# Fitting a minibinder to the strand and helix of SUMO

This site on small ubiquitin-related modifier (SUMO) posed a mixed chemical problem. An exposed strand offered backbone hydrogen bonds, the groove between it and a helix was hydrophobic, and the rim carried charges of both signs.

Target sequence: MSDQEAKPSTEDLGDKKEGEYIKLKVIGQDSSEIHFKVKMTTHLKKLKESYCQRQGVLMNSLRFLFEGQRIADNHTPKELGMEEEDVIEVYQEQTGGHSMI

Starting minibinder, 65 residues: GIIRIELKRYIVELEIRLYPDGIAVLIITTIEKRSGRISIELIESKNESIIYRKRDRSIEFLRNQ

Binder strand 4 paired with target H35 and K37, laying its I38, I40 and L42 along the groove. Binder strand 2 faced the target helix, where E49, Q53 and R54 supplied polar partners.

All structures and binding effects were computed rather than measured, with a model scoring each interface. Each mutant was made from, and compared with, the best design so far, called the template.

## 1. E15R and R17L

Predicted affinity fell with E15R and R17L. Binder E15 and R17 had hydrogen-bonded to target Q53, and R17 had formed a salt bridge with target E49. Leucine could supply neither interaction, a plausible cost, although the mutant had no reliable pose to inspect.

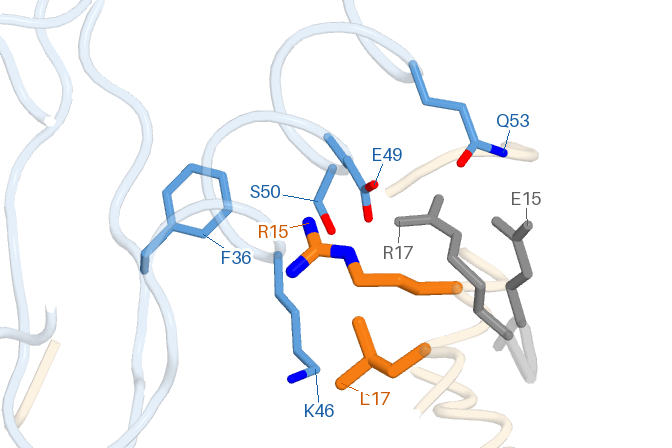
E15R and R17L overlaid on the template pose near target E49 and Q53, with old side chains gray, new ones orange and target residues blue. In every panel, a dashed line is a polar contact in that particular model; only those that persist from model to model count as bonds in the text.

## 2. I31A and I38L

The I31A and I38L mutant ranked worse. Binder I38 had rested against target I34 and R54, while binder I31 only grazed R54. The mutant could not be placed with confidence; less bulk and different branching may have loosened this end of the groove.

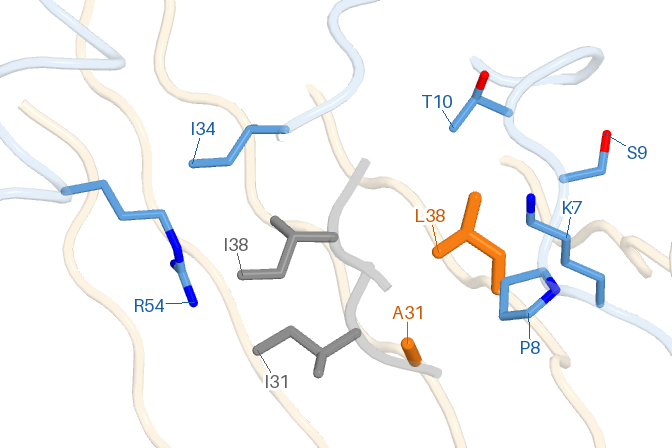
I31A and I38L overlaid on the template pose, with target I34 and R54.

## 3. Y10T and I40W

With Y10T and I40W, the modelled interaction got weaker. Binder Y10 had lacked a steady contact, whereas binder I40 had lain against target I34 and F36 within the strand pairing. Tryptophan was perhaps too large there, but the new pose was uncertain.

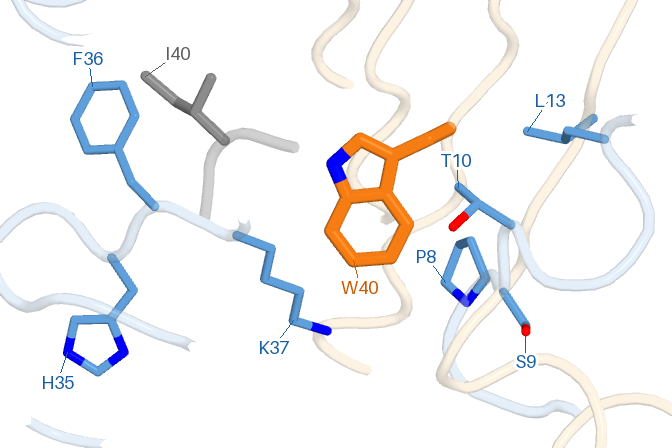
I40W overlaid on the template pose near target H35, F36 and K37.

## 4. S39R and L42W

S39R with L42W was inferior by the score. Binder S39 had only brushed target H35, but binder L42 had nestled among target V38, K46 and L47. No dependable pose emerged. Crowding by tryptophan or added positive charge near target K37 could have been responsible.

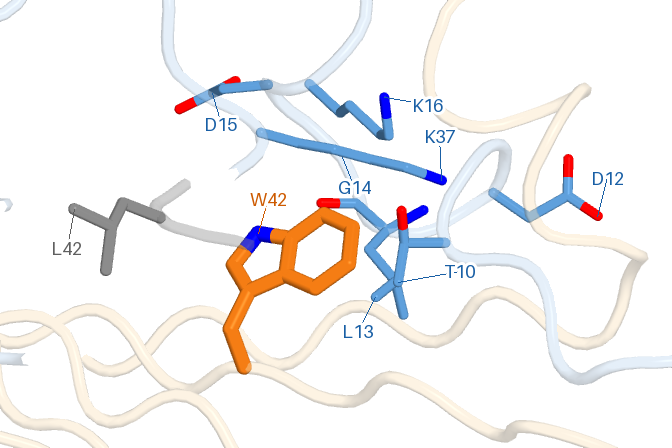
L42W overlaid on the template pose, with target L13, K16 and K37.

## 5. E15L and S39T

Together, E15L and S39T were predicted to be damaging. Leucine could not replace the hydrogen bond from binder E15 to target Q53, while threonine added a methyl group near target H35. The binder's placement became uncertain, and the two effects could not be separated.

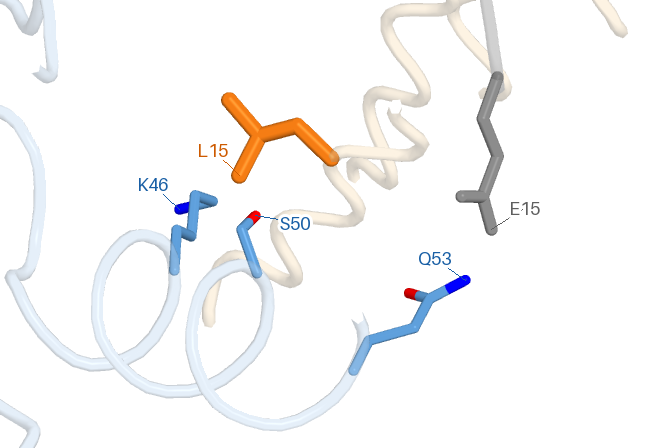
E15L overlaid on the template pose near target K46, S50 and Q53.

## 6. R9K and R57Y

Predicted affinity rose sharply with R9K and R57Y, and this mutant became the template. Neither binder position, 9 in a loop or 57 in the helix, touched the target steadily before or after. The pose shifted and brought binder K54 near target K37, normally an unfavorable pairing of like charges. The contacts did not explain the gain.

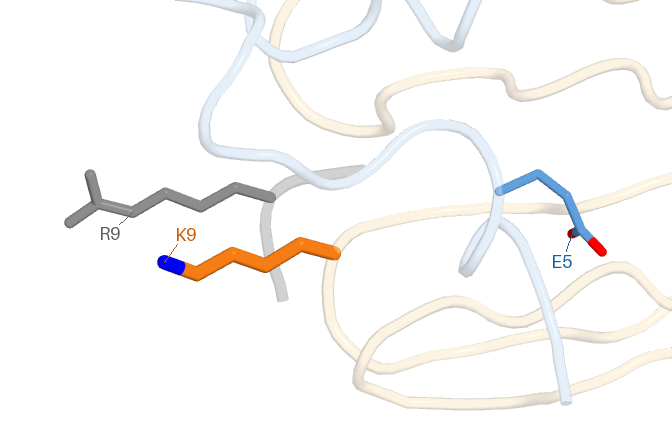
R9K shown with target E5.

## 7. R17Y and E44I

The mutant carrying R17Y and E44I ranked far worse. Binder R17 had paired with target E49, and binder E44 had hydrogen-bonded to target T42 while lying against K46. Both mutations removed a charge that complemented the rim, possibly explaining why no reliable pose remained.

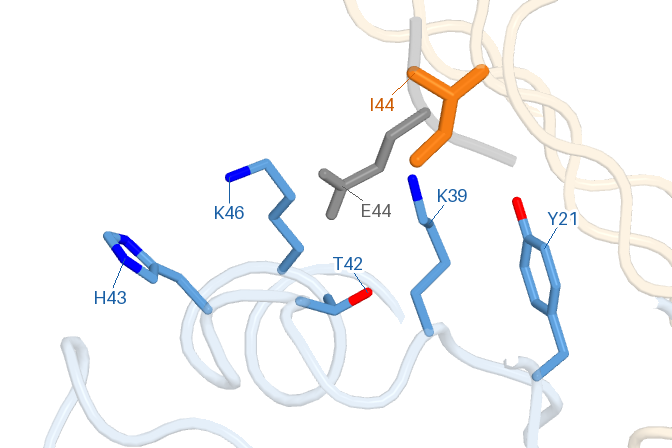
E44I overlaid on the template pose near target T42, H43 and K46.

## 8. E13R and R37Y

E13R and R37Y made the modelled interaction much weaker. Binder E13 had formed a salt bridge with target R54, while binder R37 had scarcely reached target H35. The new pose was unresolved, but reversing the charge at 13 probably exchanged attraction for repulsion.

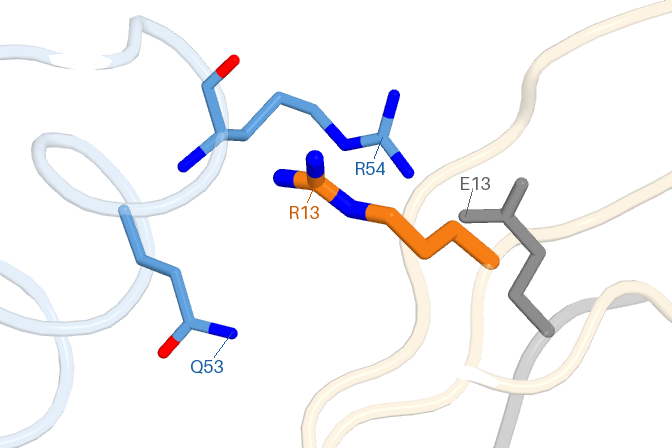
E13R overlaid on the template pose near target Q53 and R54.

## 9. R37L and L42F

R37L combined with L42F was far inferior by the score. Binder R37 had been peripheral, whereas binder L42 had occupied the groove beside target V38 and L47. As with tryptophan, an aromatic ring at 42 accompanied an uncertain pose, suggesting limited room.

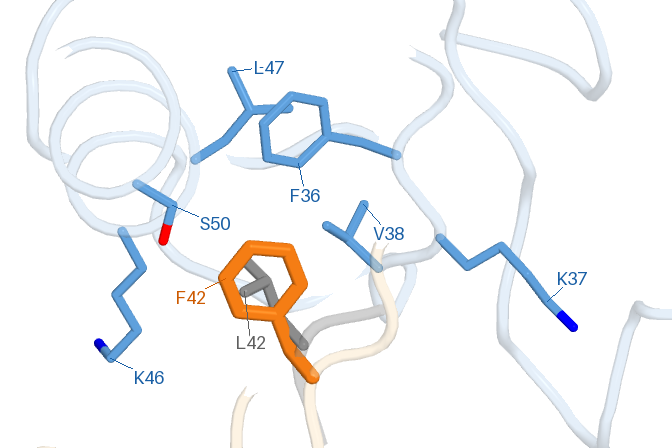
L42F overlaid on the template pose among target F36, V38, K46 and L47.

## 10. S39A and I40D

After S39A and I40D, predicted affinity fell steeply. Alanine removed the hydroxyl from a binder residue that hardly met target H35, and aspartate replaced the isoleucine against target I34 and F36. No trustworthy pose resulted, plausibly because burying a carboxylate among hydrophobic groups would cost it its hydration.

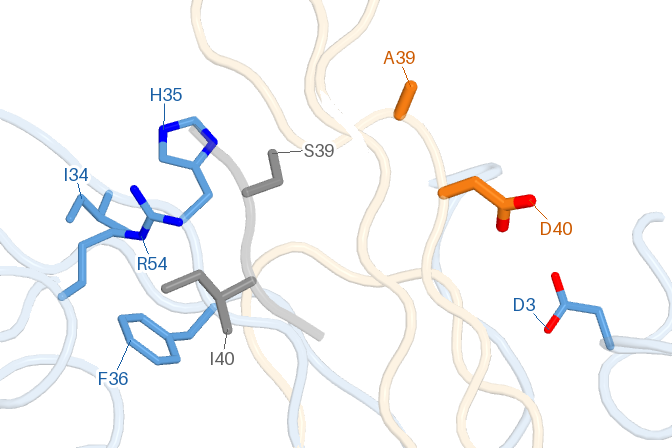
S39A and I40D overlaid on the template pose near target I34, H35 and F36.

## 11. S39T and I51A

The S39T and I51A mutant ranked better, and both mutations were carried forward. Where serine had only grazed target H35, binder T39 lay against H35 and K37 and hydrogen-bonded to target K7. Binder helix position 51 made no steady contact in either form.

The pose also shifted: binder K9 met target E5, binder Y10 met target K7 and P8, and binder K54 no longer sat near target K37. Any of these changes might have helped. S39T had also appeared in mutant 5, so its partner mutation or the template apparently mattered.

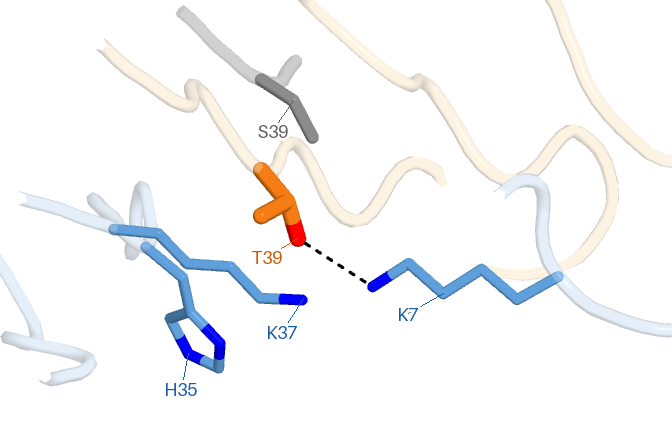
S39T beside target K7, H35 and K37.

## 12. I31E and L42W

I31E and L42W were predicted to be severely damaging. Binder I31 had lightly touched target R54, and binder L42 had fitted against target V38 and K46. Glutamate might have attracted R54, yet no convincing pose formed, again consistent with excess bulk at 42.

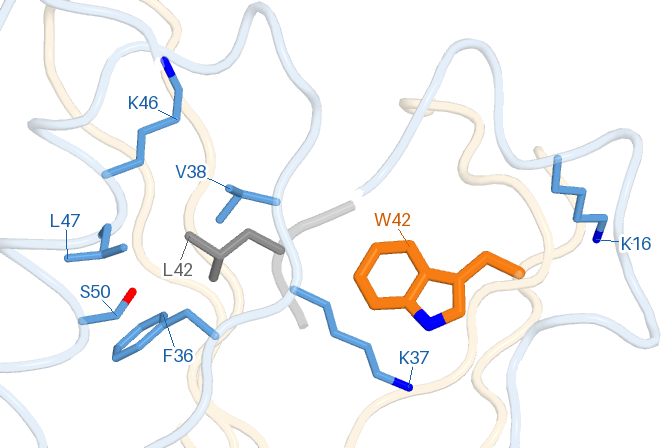
L42W overlaid on the template pose among target F36, V38, K46 and L47.

## 13. L7F and R53K

With L7F and R53K, the design ranked far worse. Binder L7, in a loop, had skimmed target P8, and binder R53, in the helix, had skimmed target D15 and K16. Such marginal contacts explained neither the size of the drop nor the loss of a reliable pose.

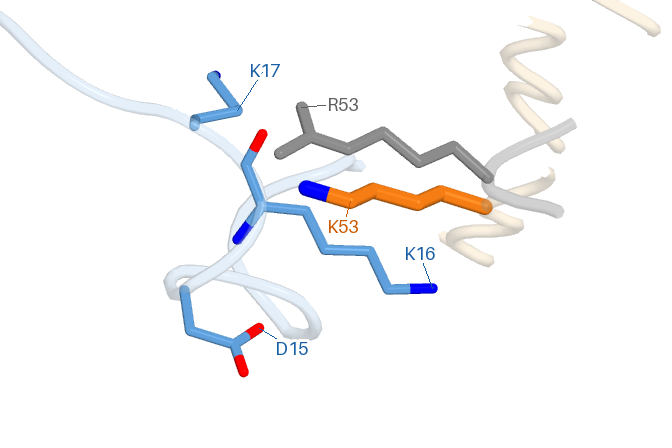
R53K overlaid on the template pose near target D15, K16 and K17.

## 14. I23Y and Y57R

I23Y with Y57R was superior by the score and became the template. On binder strand 3, I23 had lacked a steady partner, but Y23 leaned against target K46, perhaps favorably covering the lysine's hydrocarbon stem. Binder Y57 had by then been resting on target T10 and L13, and the restored arginine only brushed L13. The new tyrosine contact offered the simpler explanation, though it was not tested alone.

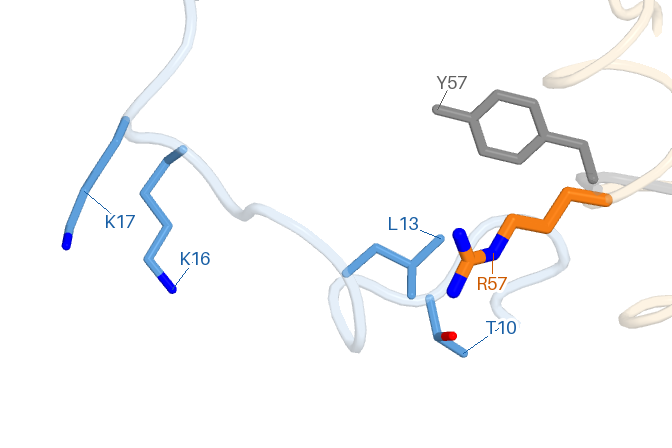
Y57R near target T10, L13, K16 and K17.

## 15. L42M and I43A

Predicted affinity fell on introducing L42M and I43A. Binder M42 kept leucine's contacts with target F36, V38, K46 and L47 and its backbone bond to K37. Binder position 43 remained marginal near target Y21, and binder E41 gained a hydrogen bond to the target T10 backbone. The contacts showed no clear loss; methionine's greater flexibility was one possible cost.

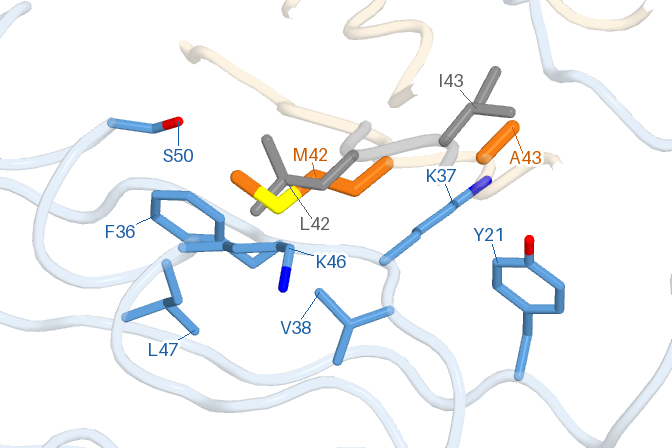
L42M and I43A with target Y21, F36, V38, K46 and L47.

## 16. R37Q and I38Y

R37Q and I38Y weakened the modelled interaction. Binder Q37 stayed against target H35, and binder Y38 kept isoleucine's contacts with target I34 and R54. New hydrogen bonds linked Q37 to the target E33 backbone and binder T29 to target R54. These additions did not explain the result, although tyrosine may have fitted the groove less well.

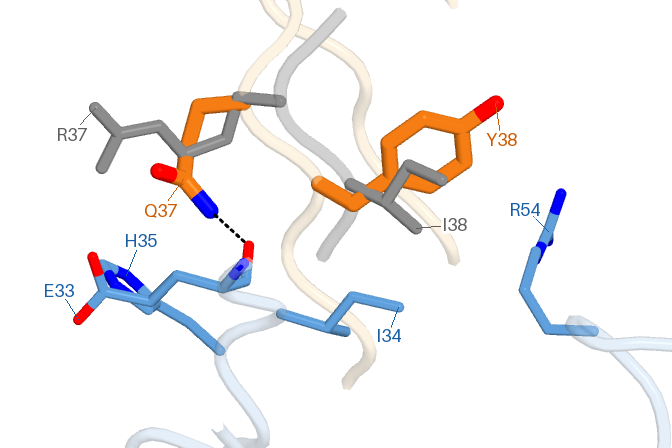
R37Q and I38Y beside target E33, I34, H35 and R54.

## 17. E13Q and I38L

The pair E13Q and I38L ranked worse. The salt bridge from binder E13 to target R54 became a hydrogen bond from neutral glutamine, while binder L38 retained the contacts with target I34 and R54. Lost charge attraction and altered branching were both plausible causes, echoing mutants 8 and 2.

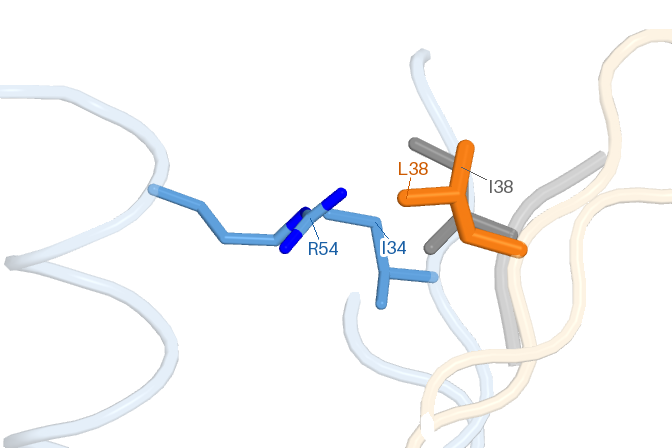
I38L beside target I34 and R54.

## 18. R37W and E41L

R37W and E41L were predicted to be tolerated, ranking about level with the template, which was retained. Binder W37 kept the contact with target H35 and added E33. Binder L41 kept target K37 and added T10, L13 and Y21, while binder residues 8 to 10 engaged target E5. Broader contact brought no clear predicted gain.

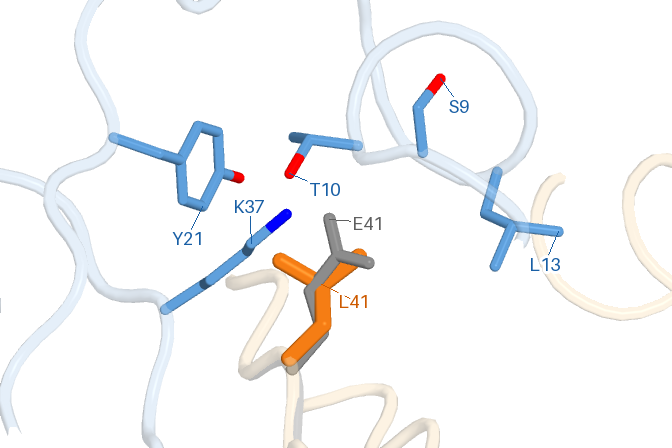
E41L among target T10, L13, Y21 and K37.

## The resulting design and its lessons

The best design was mutant 14, which ranked far better than the start. It carried R9K, I23Y, S39T and I51A, with position 57 back at arginine.

Final sequence: GIIRIELKKYIVELEIRLYPDGYAVLIITTIEKRSGRITIELIESKNESIAYRKRDRSIEFLRNQ

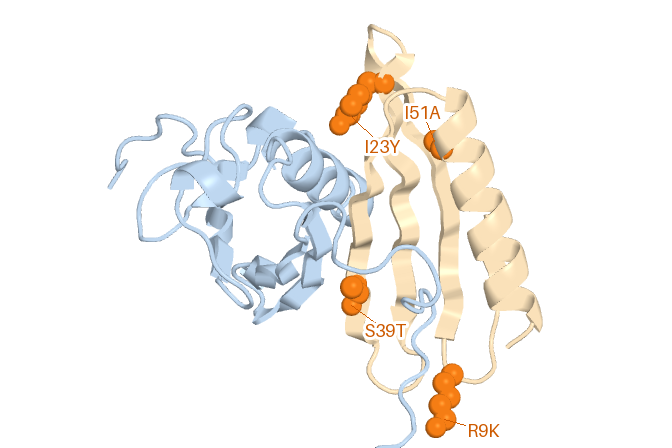
The whole final complex, with the target pale blue, the binder pale orange and side chains that differ from the start as orange spheres.

Because mutations came in pairs, preferences at single positions remained inferences, and the large gain in mutant 6 went unexplained. The predictions favored a binder strand paired with target H35 and K37, with medium-sized aliphatic side chains in the groove: isoleucine at 38 and 40, and leucine at 42. Threonine suited binder position 39 in the later templates, while 37 and 41 together accepted hydrophobic replacements.

Around the groove, the favored designs matched charges, placing binder E13 at target R54, binder R17 at target E49 and binder E44 near target K46. Binder E15 hydrogen-bonded to target Q53, and binder Y19, Y23 and V25 covered target K46. The predictions argued against aromatic rings at binder positions 38, 40 and 42, a negative charge at 40, and removing or reversing the charges facing the rim.